Researcher: The target is a LuxR C-terminal-related transcriptional regulator from Priestia. Its sequence: MDQKEELLIGIENVLCLASDLVKEVDRLERVEEECKFLKEQLFLHQFTEPERKVFTLALDGHSVSEMEKILFKGRSTIKKQRQSIMRKLQVSSMQEAIQKMREICSNMYSENGIFSYESRRDFI
The starting design is a nanobody: QVQLVESGGGLVQPGGSLRLSCAASGSSSRIGLMGWYRQAPGEQRESVASMFSVGMTIYADSVKGRFTISRDNAKNTVALQMNSLKPEDTAVYYCHASSPRRGVRAEYWGQGTQVTVSS

Predicted structure:
Amino acid sequence: MDQKEELLIGIENVLCLASDLVKEVDRLERVEEECKFLKEQLFLHQFTEPERKVFTLALDGHSVSEMEKILFKGRSTIKKQRQSIMRKLQVSSMQEAIQKMREICSNMYSENGIFSYESRRDFI
Amino acid sequence: QVQLVESGGGLVQPGGSLRLSCAASGSSSRIGLMGWYRQAPGEQRESVASMFSVGMTIYADSVKGRFTISRDNAKNTVALQMNSLKPEDTAVYYCHASSPRRGVRAEYWGQGTQVTVSS
């Protein structure tokens, strides 16, 4: 077997390994996205279904005017839903509500995962 | 990029039924909201029915009880079962999808399919 054939076989083996790694990375990214989605759904479960609809549209960047058209509800009703969410989370804006969800969902992994480094005990 | 392909429109008599279907292709990210809009000649496009990926639904009052939206998240398809059709339902129906994209909402529209309810 000459040197060119050995080199070509080696290159093919590397390309096969790279292809397998790309497939595994894609799979892990999908699993990670699903975990993030499930954490968000668990967080949103504390709200009523109308509140979850408003929160989800706010996460996606919809304005109150867009929500009126999508939900078939008046501005005052949507503002009441936003106020109820903010009251339940003890925040003063929907931007703060979204940030609080992101913080809680991020910490949920560190409190309940393999690496829960007693983050509660380290605060003091 | 996401492409939406609609099917199932046509001509039907009042009281009849049609099923619209829409498939989304080319998306590597979760599509959050999928649904249907319609536009009659000389009117603005209006929302008819929408469905979140988690199964929450939204219907216009004019179609409640007659139309049913359904969704297959694995295939990224959304369907609209339209029963008890009325002449007022005559319009071009558009599939719509919305998803976040790196902090910016992305909106996608189908080409439209004609639904005509006439004797």
Both the interfaces and the effects on binding discussed here come from computer models and their scores, not from experiments.

Researcher: If it isn't too much trouble, could you let me know whether M56E is likely to hurt the interaction with the target?

Modeller: Yes, it likely hurts it, and by a large margin, so the starting sequence remains the working design. Counting straight along the chain, position 56 is in CDR2, where M56 lies against the target's E49, R52 and K53. With E56 the model settles on no reliable interface. A negative side chain could be repelled by E49 but attracted by R52 and K53, so the contacts alone don't explain the result.

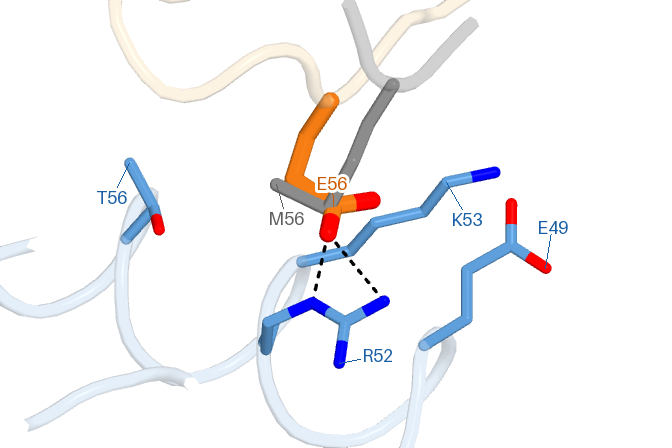
M56E beside the target's E49, R52, K53 and T56, with the old side chain in gray, the new one in orange and target residues in blue. In every panel, a dashed line is a polar contact in that particular model; the description keeps to bonds found in a majority of the models.

Researcher: Is the F52L, M56R, P100Q variant a weaker or stronger partner for the target?

Modeller: Weaker, it appears, and again by a lot. The working design stays put. In CDR2, F52 covers the target's K53, T56 and L57, and M56 touches E49, R52 and K53. In CDR3, P100 sits on D60. None of the three replacements is placed reliably. R56 would bring positive charge near R52 and K53, which may contribute, but the round can't say which mutation does the damage.

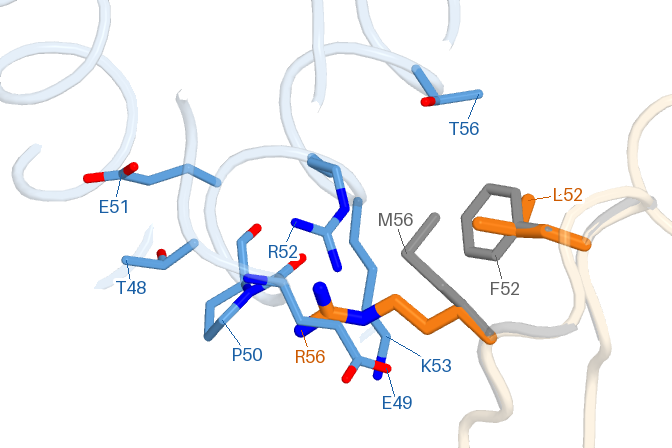
F52L and M56R laid onto the earlier design's pose, near target residues including E49, R52, K53 and T56.

Researcher: What's the likely effect of I58V, also in CDR2?

Modeller: Likely a gain in binding, so V58 enters the working design. I58 nestles among the target's K53, I70, L71 and F72. V58 keeps K53, L71 and F72 but gives up I70. The predicted gain comes despite one contact fewer, perhaps because a slightly smaller greasy side chain fits this patch more comfortably.

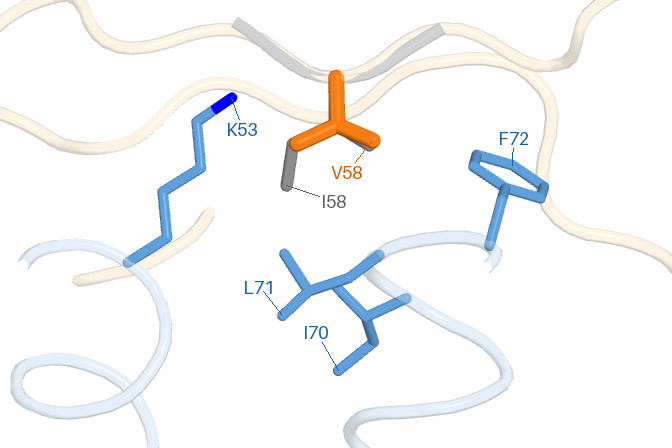
I58V against the target's K53, I70, L71 and F72.

Researcher: Classify the effect of G32S, M56E and R102D together on interface affinity: enhancing, neutral, or detrimental?

Modeller: Enhancing, by the predictions, and all three join the working design. S32, in CDR1, gains a hydrogen bond to the target's D60, where G32 had no steady contact. E56 now forms a salt bridge with the target's R52, although it also sits close to the like-charged E49. Position 102, in CDR3, has no steady target contact before or after. Elsewhere, the binder's R30 gains a salt bridge with E40 and S98 a hydrogen bond to D60, while L33 loses I70. The added polar and charged links may outweigh the lost greasy contact, but credit can't be divided among the three. M56E alone fails on the starting design, so its surroundings seem to matter.

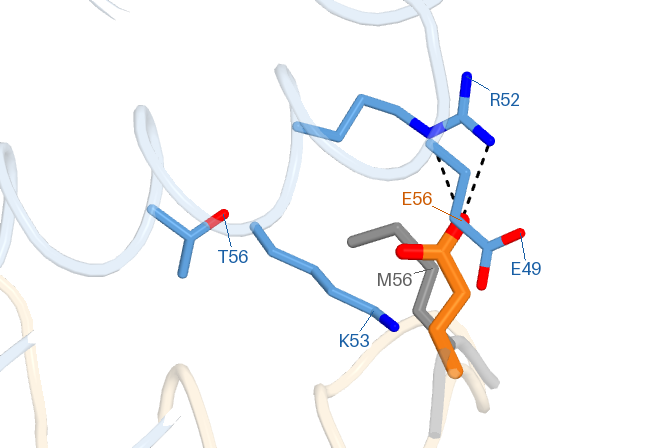
M56E from this round, with the target's E49, R52, K53 and T56.

Researcher: If it isn't too much trouble, could you let me know whether S32F, E56M and V58A are likely to hurt the interaction?

Modeller: Yes, they likely hurt it badly, and the working design is unchanged. F32 swaps the hydrogen bond to the target's D60 for contact with L59. M56 touches E49, R52 and K53 but has no salt bridge with R52. A58 reaches L71 and F72 but no longer K53. Lost polar and charged links are a plausible cause, though the three changes can't be separated.

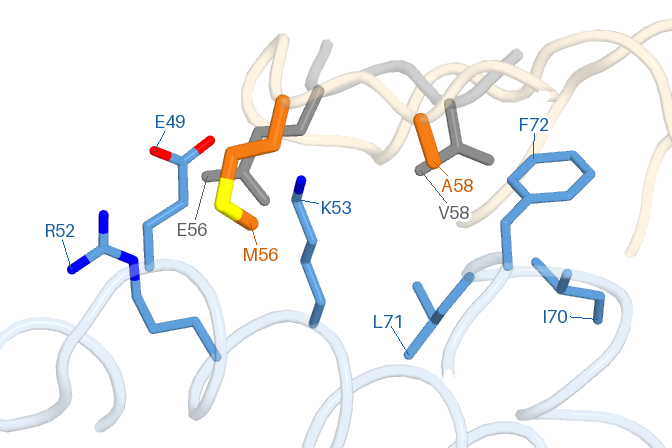
E56M and V58A near the target's E49, R52, K53, I70, L71 and F72.

Researcher: Is the V104E variant, changed in CDR3, a weaker or stronger partner for the target?

Modeller: Apparently neither, so V104 stays in the working design. Neither V104 nor E104 makes steady contact with the target. The binder's R101 does lose a backbone hydrogen bond to the target's R102, with little predicted consequence. A side chain this far from the target probably has little to offer or spoil.

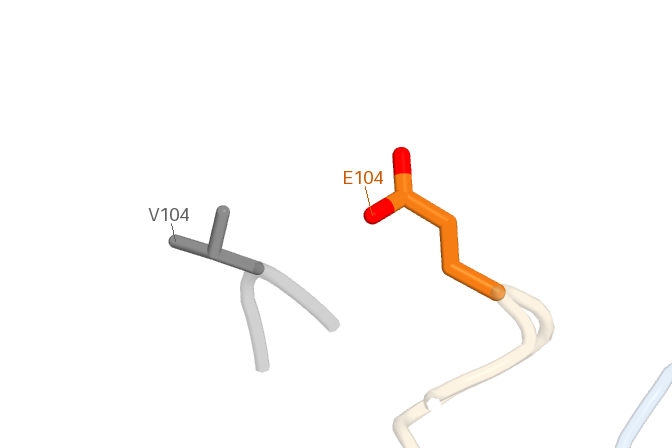
V104E, with the old binder laid onto the new pose and no target residue close enough to be drawn.

Researcher: What's the likely effect of P100A?

Modeller: Likely a loss in binding, so P100 is kept. In the working design this CDR3 proline rests against the target's L59. The smaller A100 makes only slight contact with L59 and D60, and that lost surface probably accounts for the drop.

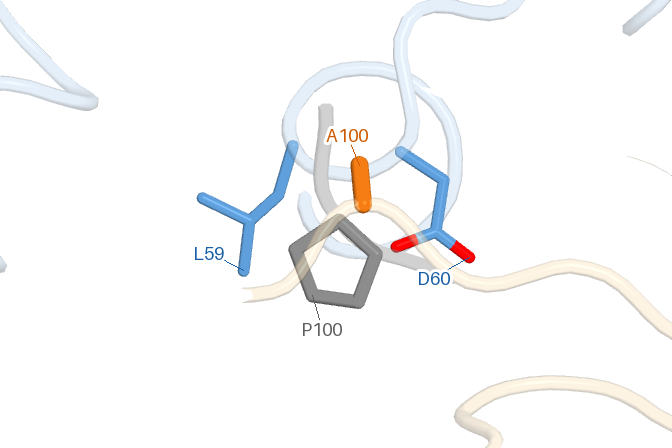
P100A beside the target's L59 and D60.

Researcher: Classify the effect of V54N, in CDR2, on interface affinity: enhancing, neutral, or detrimental?

Modeller: Enhancing, the model suggests, and N54 becomes part of the working design. V54 only grazes the target's Q41. N54 lightly touches F37, Q41 and R52, and a polar side chain may simply be more at home beside Q41 and R52. The binder's E107 also gains a hydrogen bond to H62, while F52 loses its contact with L71.

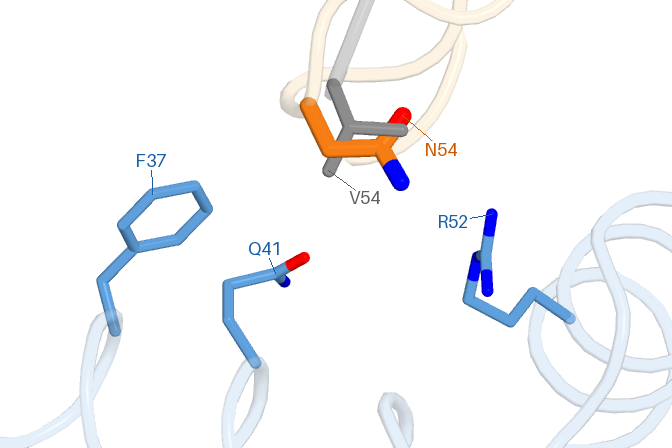
V54N near the target's F37, Q41 and R52.

Researcher: If it isn't too much trouble, could you let me know whether S99G is likely to hurt the interaction?

Modeller: No, the interaction probably stays about the same, and the working design keeps S99. Both S99 and G99, in CDR3, make only faint contact with the target's D60, so little is at stake there. E107 loses its contacts with H62 in this model, yet the prediction hardly moves.

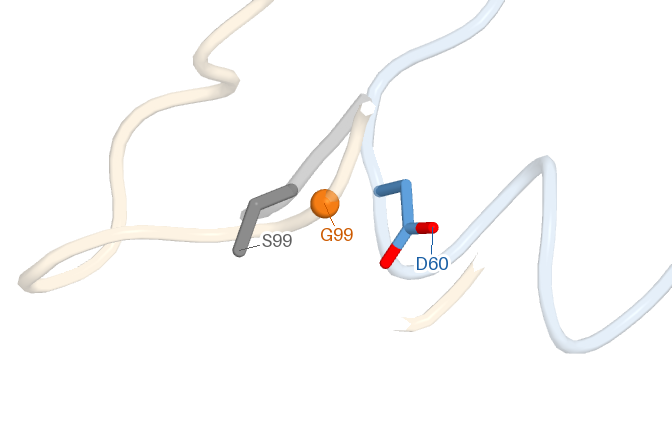
S99G beside the target's D60.

Researcher: Is the V58W variant a weaker or stronger partner for the target?

Modeller: Weaker, it appears, and the predicted loss is large. The working design holds on to V58, which sits against the target's K53, L71 and F72. No dependable placement emerges for W58. Tryptophan is much larger than valine, so it may be too bulky for this patch.

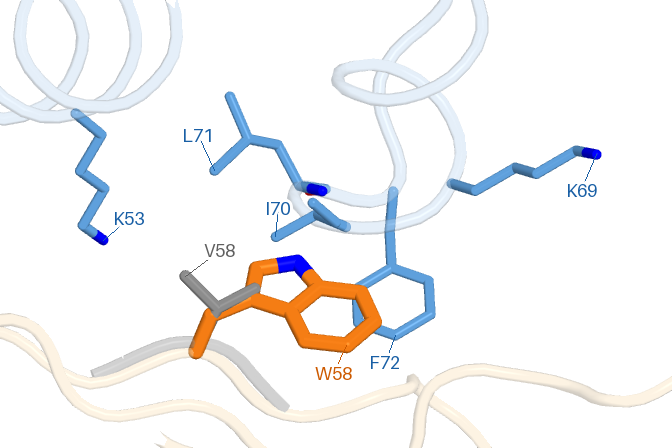
V58W laid onto the earlier design's pose, near the target's K53, K69, I70, L71 and F72.

Researcher: What's the likely effect of R30K, V58L and S99Y together?

Modeller: Likely a heavy loss in binding, with the working design unaltered. In CDR1, R30 forms a salt bridge with the target's E34 and lies along F37. V58 contacts K53, L71 and F72, and S99 scarcely meets D60. The model finds no trustworthy interface for the triple variant. K30 keeps the positive charge, so charge alone doesn't explain the failure, and the cause can't be pinned to one mutation.

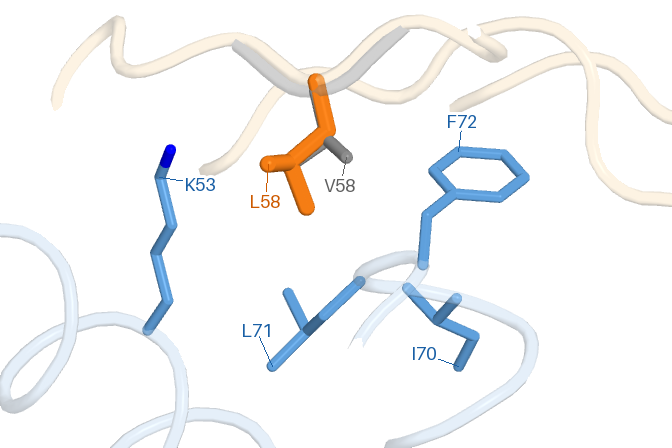
V58L laid onto the earlier design's pose, with the target's K53, I70, L71 and F72.

Researcher: Classify the effect of E56Y on interface affinity: enhancing, neutral, or detrimental?

Modeller: Detrimental, and strongly so by prediction, so E56 stays in the working design. Y56 touches the target's E49, R52 and K53 and forms a hydrogen bond to R52, but the salt bridge with R52 is gone. The binder's S98 also loses hydrogen bonds to D60 and H62. Losing the negative charge opposite R52 is a likely part of the problem.

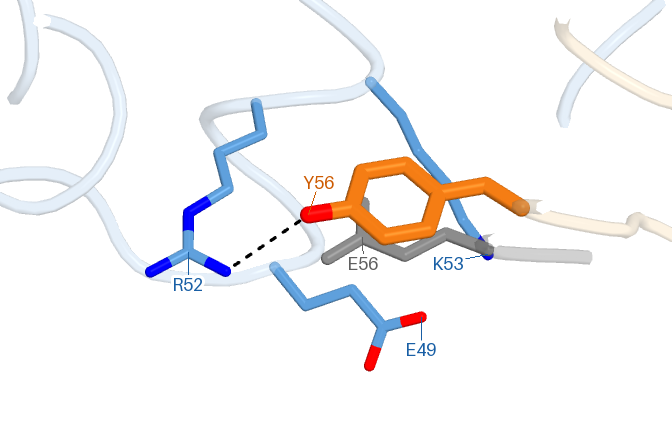
E56Y beside the target's E49, R52 and K53.

Researcher: If it isn't too much trouble, could you let me know whether E107S, in CDR3, is likely to hurt the interaction?

Modeller: No, binding is predicted to stay about the same, and E107 remains in the working design. E107 contacts and hydrogen-bonds the target's H62, but it also sits near the like-charged E66. S107 only skims H62. Losing the hydrogen bond may be offset by easing the repulsion from E66.

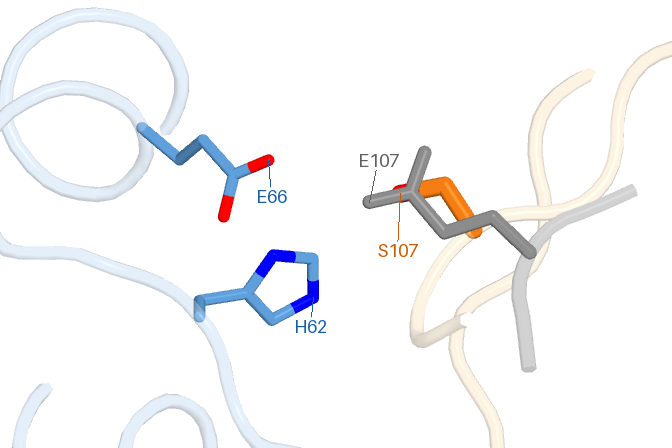
E107S near the target's H62 and E66.

Researcher: Is the F52Y, V58F, P100Y variant a weaker or stronger partner for the target?

Modeller: Weaker, it appears, so the working design keeps all three original residues. Y52 gains hydrogen bonds to the target's D60 and H62, F58 reaches L57 and I70, and Y100 touches D60 and G61. But the whole pose shifts: the binder's S47 and A60 both lose F72, and E56 loses its contact with E49. The larger side chains may force that shift, though which one matters most is unknown.

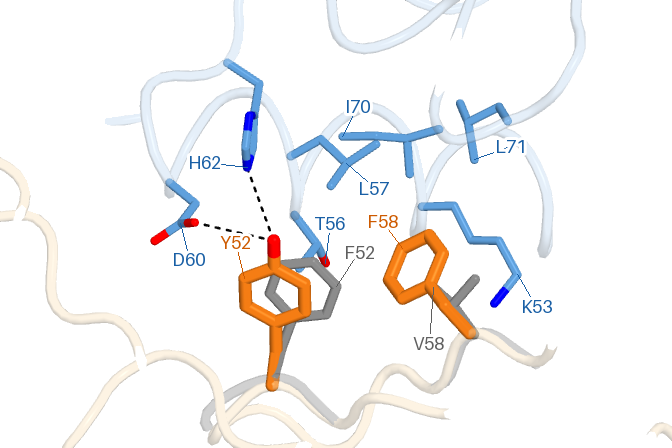
F52Y and V58F, with the old binder laid onto the new pose, near target residues including K53, L57, D60, H62 and L71.

Researcher: What's the likely effect of S29F, in CDR1?

Modeller: Likely no real change, and S29 stays. Neither S29 nor F29 has steady contact with the target, which fits the flat prediction. E107 loses its contacts with H62 here too, again without a noticeable cost.

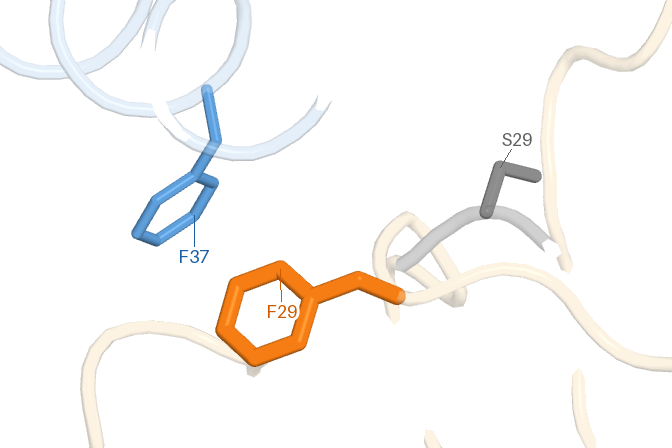
S29F, with the old binder laid onto the new pose and the target's F37 drawn.

Researcher: Which design stands as the overall best?

Modeller: The one from the V54N round. It carries G32S, V54N, M56E, I58V and R102D, and is predicted to bind far better than the start. Its sequence: QVQLVESGGGLVQPGGSLRLSCAASGSSSRISLMGWYRQAPGEQRESVASMFSNGETVYADSVKGRFTISRDNAKNTVALQMNSLKPEDTAVYYCHASSPRDGVRAEYWGQGTQVTVSS

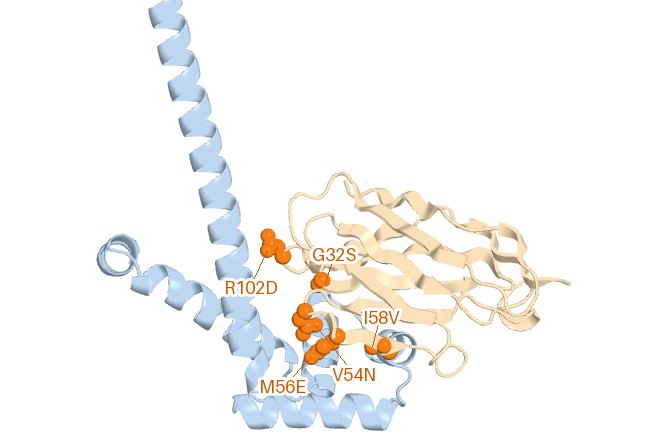
The whole final complex, with the target in pale blue, the binder in pale orange and the changed side chains as orange spheres.

Researcher: So what does this target want from a binder?

Modeller: At position 58, the predictions favor a compact, branched, greasy side chain against the target's K53, L71 and F72. Valine beats isoleucine and tryptophan fails badly; alanine, leucine and phenylalanine appear only in losing combinations, so their own effects are less certain.

At 56, they favor glutamate facing R52 in the final setting, where tyrosine costs a lot. But glutamate fails alone on the starting design, so it shouldn't be treated as a universal fix.

At 100, proline is preferred to the smaller alanine near L59 and D60. At 54, polar asparagine is preferred to valine near Q41 and R52.

Other positions are less settled. S32, bonded to D60, arrives in a winning group, so its own share is unknown. F52 covers K53, T56 and L57, and its replacements occur only in losing groups. R30 and R105 pair with the acidic E34 and E66, which makes them sensible to keep, though R105 is never varied and R30 only in company.

Avoid oversized side chains at 58 and giving up the charge at 56 in the final design. Changes at 29, 99, 104 and 107 look tolerated singly, but none of those tried is predicted to help.